# Tuning a nanobody against an OmpA-like domain-containing protein

Target, an OmpA-like domain-containing protein from Rhodocyclales: MGPQPDAIIKLNPGSDRLTREMEARLAAIAARAREDARVMLRLESYVPDGGSPSLNLLRAEQSLQLIKKRLVDLEVSPRRIVLAPFGEEYATARDERRYWVEIYLIKPRL

Starting nanobody, numbered sequentially rather than by an antibody scheme: QVQLQESGGGLVQAGGSLRLSCAASGNVFEIYVLGWYRQAPGKEREFVAAIGRRGRTFYADSVKGRFTISRDNAKNTVYLQMNSLKPEDTAVYYCASFGNQYWGQGTQVTVSS

Backbone model:
Amino acid sequence: MGPQPDAIIKLNPGSDRLTREMEARLAAIAARAREDARVMLRLESYVPDGGSPSLNLLRAEQSLQLIKKRLVDLEVSPRRIVLAPFGEEYATARDERRYWVEIYLIKPRL
Amino acid sequence: QVQLQESGGGLVQAGGSLRLSCAASGNVFEIYVLGWYRQAPGKEREFVAAIGRRGRTFYADSVKGRFTISRDNAKNTVYLQMNSLKPEDTAVYYCASFGNQYWGQGTQVTVSS
Repeated sequence: MGPQPDAIIKLNPGSDRLTREMEARLAAIAARAREDARVMLRLESYVPDGGSPSLNLLRAEQSLQLIKKRLVDLEVSPRRIVLAPFGEEYATARDERRYWVEIYLIKPRL
Repeated sequence: QVQLQESGGGLVQAGGSLRLSCAASGNVFEIYVLGWYRQAPGKEREFVAAIGRRGRTFYADSVKGRFTISRDNAKNTVYLQMNSLKPEDTAVYYCASFGNQYWGQGTQVTVSS
């Protein structure tokens, strides 16, 4: 039973464009981040197990950088954004997660 | 302020083993994905291994099957178990966060023939 993401951004395969719904989700999460400057945003991407590890990491990083760029355009400081590629921990039978970026708002412990 | 501190490097004969440790501050350990990079003299730094928050591991092709990355959440520590070491593994090994926001000072690993 792990924590739920604060937002899920569904990417379009083969495109760097986000749907209007996904843009609205990013704007909302950015607004929440601006309310508390201590909040860090951890972006987690789903990475499939097959193929080359180097290529899989590159693709995951590209997806994470896309979302990071949008958040920076929405005035979230890059220092507050953490990129975290991950594997298929949630479900092997559901491949649509390979096109998802999960966003977690995290307050560092004092 | 030291956020990542490596230990466990040293001199070892080819075929031998070493275990590197990376102690992280609690905030860095909880927030960032940690891994290992290395740099041999005259070469660029290269990725070695990383471990995700939920335990999924990633390895460079050159170390697969010989190196194992792991994490101990109670100690805020990431480990790199290096087996079957070769002279070409000789390098300074760095603990680092994915995205390069934090780096340790490095620990020397030297593998003699």

All structures and effects described here were computed, and none was measured in an experiment.

## Step 1: G52I

Changing Gly52 in the binder's CDR2 to isoleucine was predicted to destabilize the complex. The glycine had no steady contact with the target, and with isoleucine the binder could not be placed reliably. Isoleucine may have fitted the available space poorly, but no contacts confirmed this. The starting design was kept.

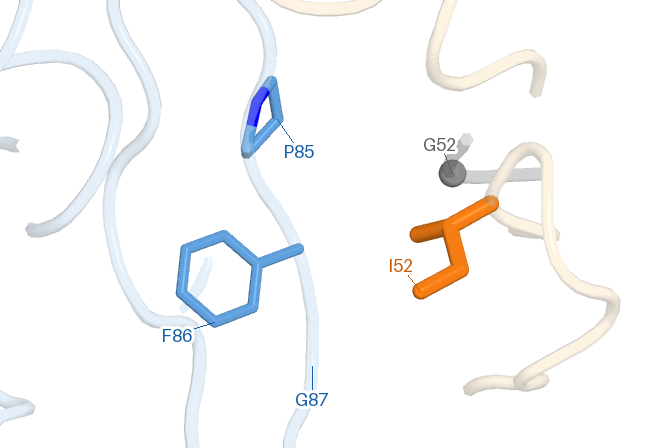
G52I, with the old residue in gray, the new one in orange and target residues Pro85, Phe86 and Gly87 in blue. Each close-up shows one of several predicted models, with close polar atoms joined by dashes; the text counts only contacts that most of the models share.

## Step 2: F58R

F58R, also in CDR2, was predicted to stabilize the complex. Phenylalanine had rested against the target's Val47 and Phe86. Arginine lay against target Leu57 and Phe86 and hydrogen-bonded to the backbone of Pro85, so its greasy stem and polar tip may both have been useful.

The whole binder shifted too. Its Asn27, Val33 and Arg53 gained contacts with target Arg109, Arg42 and Pro3, respectively. Binder Arg53 lost its salt bridge to target Glu44, and binder Arg56 its hydrogen bond to the target's Val47 backbone. The benefit could therefore have come partly from the new pose. F58R was carried forward.

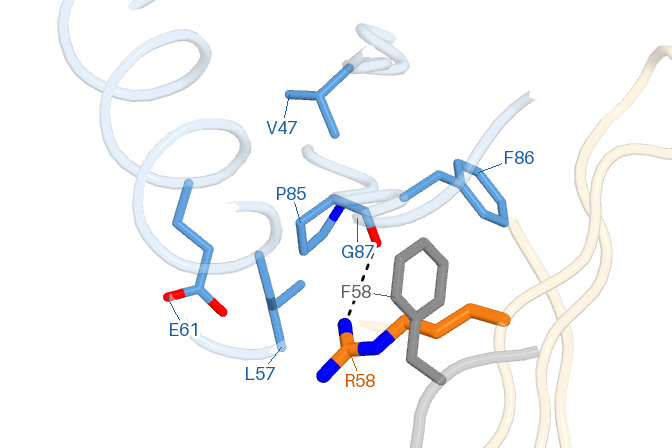
F58R with target Val47, Leu57, Pro85 and Phe86.

## Step 3: V28I

With V28I in CDR1, predicted stability was essentially unchanged. Neither side chain made steady contact with the target, which probably explains why an extra carbon mattered so little. Binder Val33 lost its contact with target Arg42, and the change was not kept.

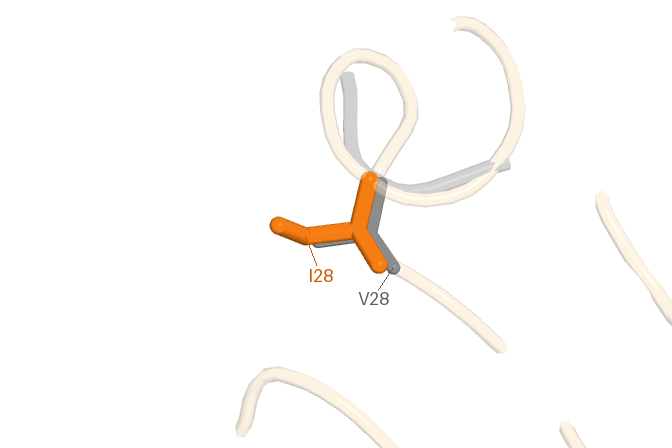
V28I, with no target residue near enough to draw.

## Step 4: F98V

Replacing Phe98 in CDR3 with valine was predicted to stabilize the complex. Valine met the same target residues as the ring had, Ala84 and Pro85, suggesting that a small hydrophobic group was enough here. Binder Arg56 gained contact with target Phe86, while binder Val33 parted from target Arg42, and binder Arg53 from target Pro3 and Tyr104. These exchanges did not clearly explain the gain. The variant, carrying F58R and F98V, became the best design so far.

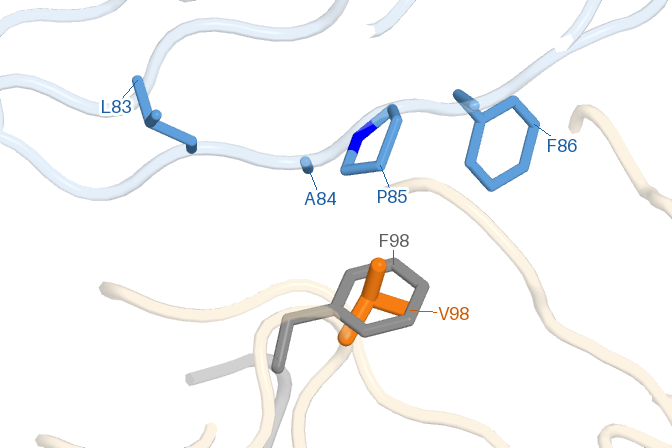
F98V beside target Leu83, Ala84, Pro85 and Phe86.

## Step 5: I31L

I31L in CDR1 was predicted to destabilize the complex severely. Isoleucine had nestled against the target's Met40 and Pro108, with its backbone hydrogen-bonded to target Arg42. The leucine variant gave no dependable binding arrangement and was dropped. Since these side chains differ only in branching, shape seemed to matter as well as hydrophobicity.

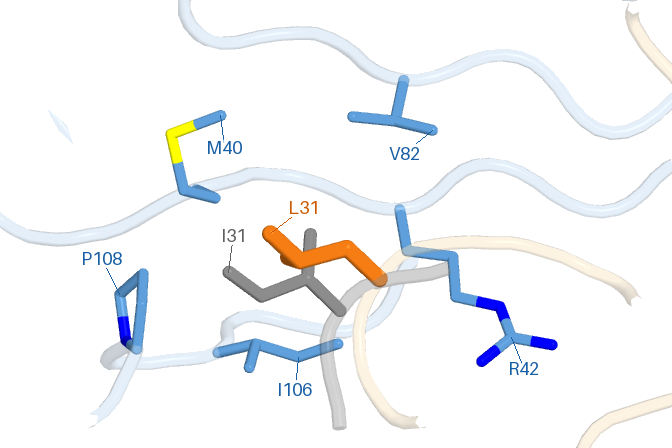
I31L among target Met40, Arg42, Val82 and Pro108.

## Step 6: Y32F

The CDR1 change Y32F had a destabilizing predicted effect. Phenylalanine preserved tyrosine's contact with target Val82, while over in CDR2, binder Arg58 took the place of Arg56 against target Phe86. The missing hydroxyl had no identified partner, so the local contacts left the loss unexplained. The binder kept Tyr32.

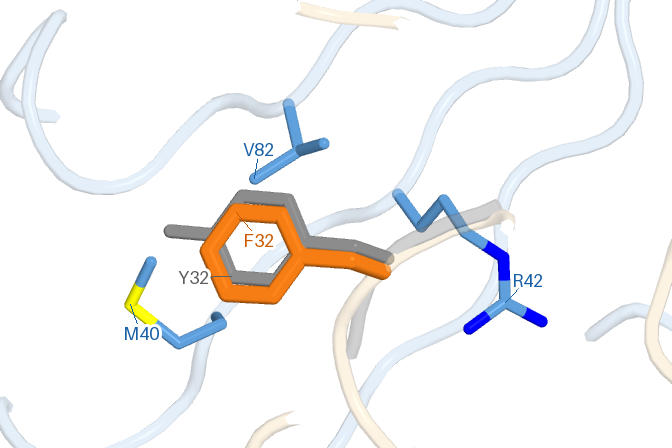
Y32F near target Met40, Arg42 and Val82.

## Step 7: R58H

Histidine in place of the binder's Arg58 was predicted to destabilize the complex greatly. In the best design so far, the arginine only grazed target Leu57, Pro85, Phe86 and Gly87, yet with histidine the binder's position became uncertain. Perhaps the shorter, mostly neutral ring could not reach this stretch of backbone in the same way. Arginine stayed.

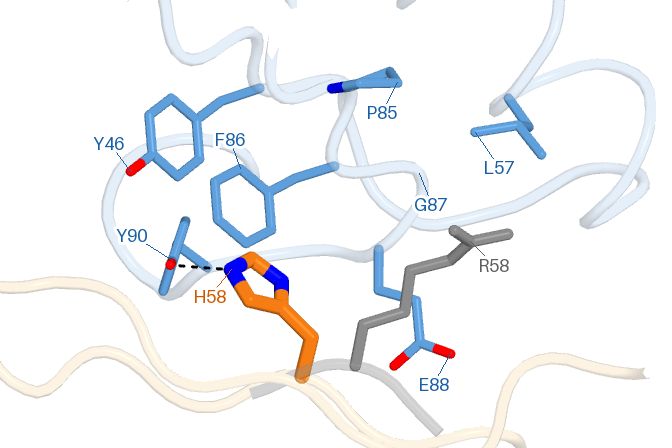
R58H with target Leu57, Pro85, Phe86 and Gly87.

## Step 8: T57P

T57P in CDR2 brought a large predicted destabilization and was discarded. Threonine had brushed target Phe86 and Glu88, whereas proline made no steady contact, and the binder moved. Its Arg56 came away from target Tyr46 and Phe86, and its Ile31 traded target Met40 for Val82.

New hydrogen bonds, from binder Arg54 to target Tyr104 and from the binder's Gly55 backbone to target Glu88, did not compensate. Proline restricts backbone geometry and may have disturbed how the loop presented its neighbors.

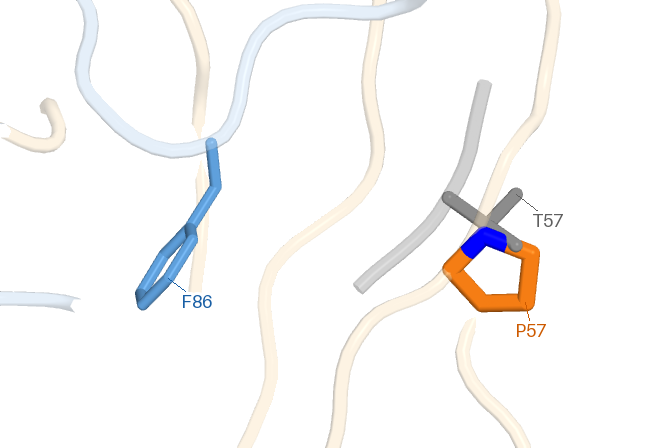
T57P beside target Phe86.

## Step 9: Y32N

Swapping the binder's Tyr32 for asparagine was predicted to destabilize the complex sharply. The ring had leaned on target Val82, and without it no trustworthy pose emerged. A short polar amide was probably a poor cover for that hydrophobic side chain. The change was set aside.

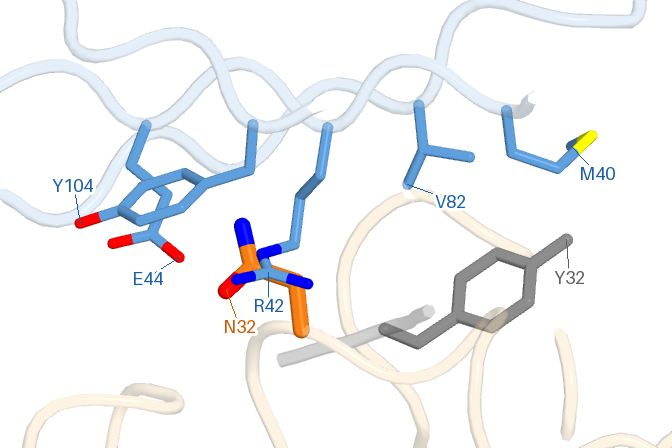
Y32N laid onto the earlier design's pose, near target Met40, Arg42 and Val82.

## Step 10: R58G

The complex was predicted to be strongly destabilized by R58G in CDR2. Glycine removed the side chain that had skimmed target Leu57 and Pro85 through Gly87, and the binder could no longer be positioned with confidence. Like the histidine result, this suggested that arginine contributed more than its light contacts implied, although glycine may also have loosened the backbone. The binder retained Arg58.

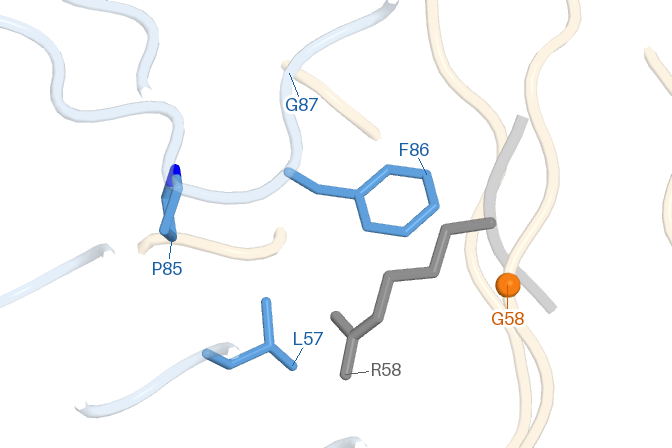
R58G with target Leu57, Pro85, Phe86 and Gly87.

## Step 11: I31N

Asparagine at binder position 31 was predicted to be highly destabilizing and was not adopted. Isoleucine had sat against target Met40 and Pro108, while the variant had no reliable pose. Burying an amide among nonpolar groups would cost it hydrogen bonds to water, a plausible reason for the loss.

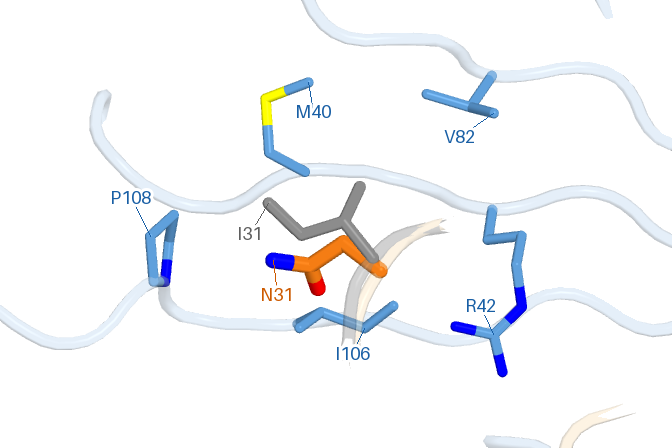
I31N laid onto the earlier design's pose, among target Met40, Arg42 and Pro108.

## Step 12: Y32D

Y32D in CDR1 was predicted to destabilize the complex heavily. The variant's placement was too uncertain to show what replaced tyrosine's contact with target Val82. Aspartate is short, charged and costly to strip of water, so it likely made a poor partner for valine. Tyrosine remained.

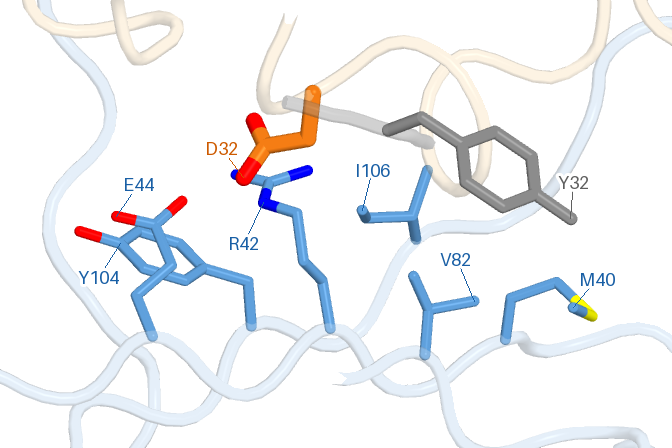
Y32D laid onto the earlier design's pose, near target Arg42, Glu44 and Val82.

## Step 13: E30W

Putting tryptophan in place of Glu30 in CDR1 was predicted to destabilize the complex. The backbone hydrogen bond to target Arg42 survived, the new ring reached target Ile106 and Arg109, and binder Arg56 gained a hydrogen bond to target Tyr46. The added contacts thus did not explain the outcome. One possibility is that glutamate's negative charge suited the nearby target arginines. The change was dropped.

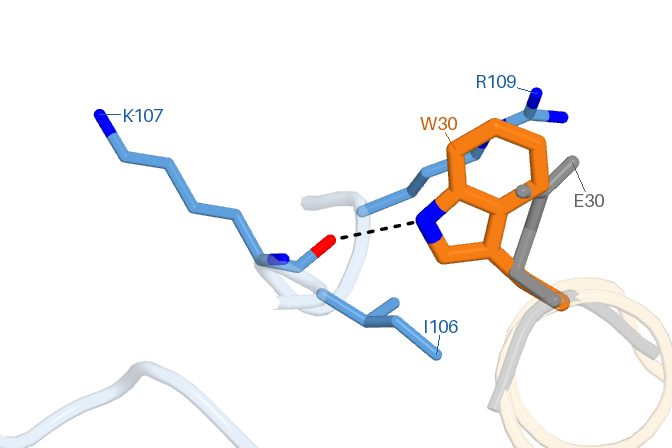
E30W beside target Ile106, Lys107 and Arg109.

## Step 14: R54W

For R54W in CDR2, the prediction was a major destabilization. Arginine had formed a salt bridge with target Glu102, and the tryptophan variant found no convincing position. Loss of the positive charge, the bulk of the rigid ring or both could have been responsible. The binder kept Arg54.

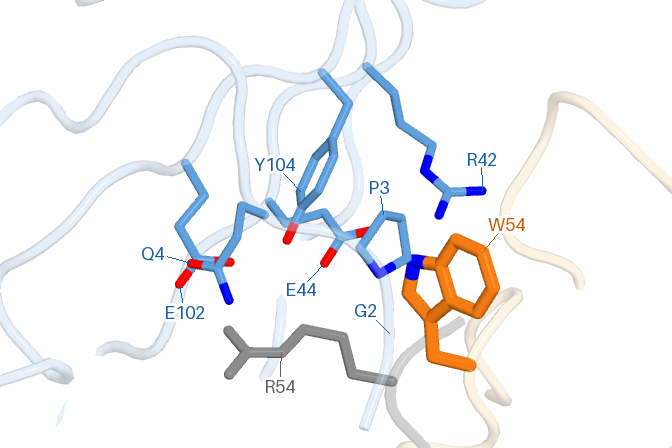
R54W with target Pro3, Glu44, Glu102 and Tyr104.

## Step 15: Y32T

Threonine at binder position 32 was predicted to destabilize the complex greatly. The modelled arrangement was unreliable, leaving nothing to compare with tyrosine's contact to target Val82. Threonine offers a hydroxyl and a methyl group, but these apparently could not replace the ring's reach and broad surface. It was not kept.

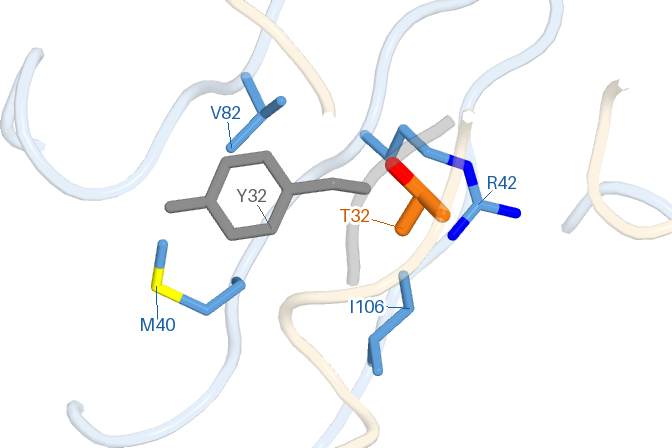
Y32T laid onto the earlier design's pose, near target Met40, Arg42 and Val82.

## Step 16: Y32Q

Y32Q in CDR1 was predicted to be severely destabilizing. Where tyrosine had held against target Val82, glutamine left the binding mode unresolved. Its extra length over asparagine brought no rescue, strengthening the inference that this position favored an aromatic ring. The best design so far stood.

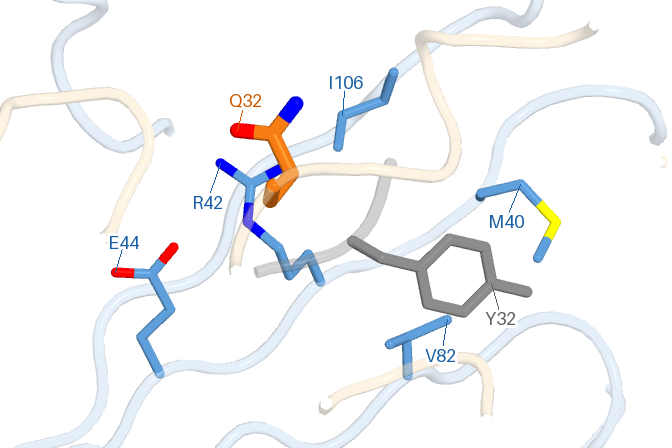
Y32Q laid onto the earlier design's pose, near target Met40, Glu44 and Val82.

## Step 17: R56I

Exchanging Arg56 in CDR2 for isoleucine was predicted to destabilize the complex. Isoleucine still lay against target Tyr46 and Phe86, but the salt bridges to target Glu89 and Glu102 disappeared. New contacts from binder Arg53 to target Pro3 and binder Arg58 to target Phe86 did not make up the difference. The charge pairing seemed to add something beyond packing, and arginine was retained.

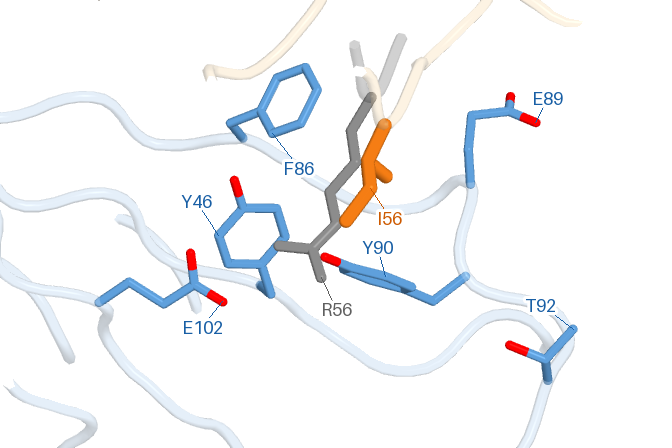
R56I among target Tyr46, Phe86, Glu89 and Glu102.

## Step 18: I31D

I31D in CDR1 produced a steep drop in predicted stability and was rejected. No credible pose replaced the one in which isoleucine met target Met40 and Pro108. Although target Arg42 was close by, a carboxylate was probably ill suited to this nonpolar patch.

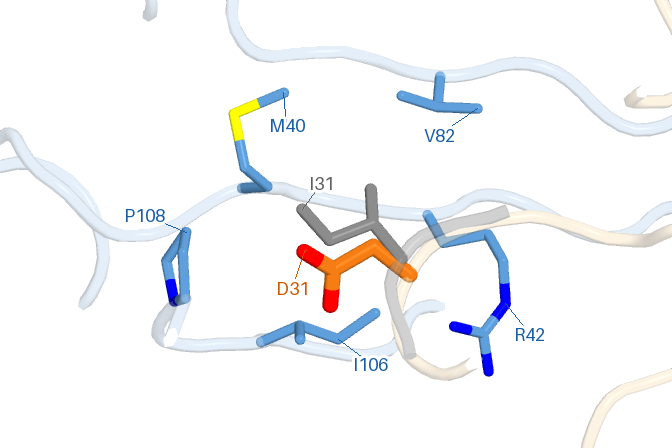
I31D laid onto the earlier design's pose, among target Met40, Arg42 and Pro108.

## Step 19: G52V

Changing Gly52 in CDR2 to valine was predicted to stabilize the complex greatly, and the change was kept. Glycine had hardly reached target Phe86, whereas valine settled against both Phe86 and Glu44 of the target. Binder Arg54 gained hydrogen bonds to the backbone of target Gly2 and Pro3, and binder Arg56 hydrogen-bonded to target Tyr46.

Valine plausibly filled a gap and steadied the loop. Isoleucine in step 1 may have been just too large, but it was tried before F58R and F98V, so size was not the only difference.

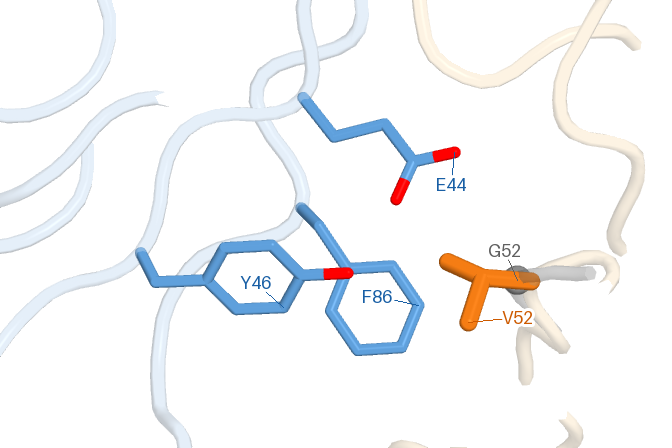
G52V against target Glu44, Tyr46 and Phe86.

## The resulting design

The best design overall: QVQLQESGGGLVQAGGSLRLSCAASGNVFEIYVLGWYRQAPGKEREFVAAIVRRGRTRYADSVKGRFTISRDNAKNTVYLQMNSLKPEDTAVYYCASVGNQYWGQGTQVTVSS

It combined G52V, F58R and F98V. Its interface was modelled with confidence, and the complex was predicted to be far more stable than the starting one.

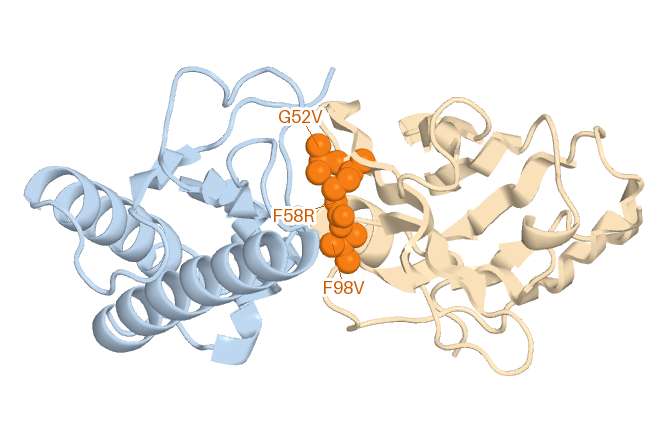
The final complex, with the target in pale blue, the binder in pale orange and the side chains from G52V, F58R and F98V as orange spheres.

## What this target wants from a binder

The predictions favored well-fitted hydrophobic side chains over the target's strands. In CDR1, Ile31 met target Met40, Val82 and Pro108, and Tyr32 covered target Val82, while the backbones of binder Glu30 and Ile31 hydrogen-bonded to target Arg42. In CDR3, valine at 98 was preferred to phenylalanine against target Ala84 and Pro85.

In CDR2, they favored a compact valine at 52 against target Glu44 and Phe86, accompanied by arginines that combined packing with polar bonds. Binder Arg54 reached the target's N-terminal backbone, and binder Arg58 the backbone of target Phe86. Binder Arg56 lay along target Tyr46 and Phe86 while pairing with target Glu89 and Glu102.

The changes to avoid, by these predictions, were polar residues or even leucine at binder position 31, any of the tested replacements for Tyr32 (especially those without a ring), tryptophan at 30, proline at 57 and loss of the arginines at 54, 56 and 58. Isoleucine at 52 was also disfavored, at least in the starting design. Overall, the predictions rewarded matching shape and charge more than added bulk.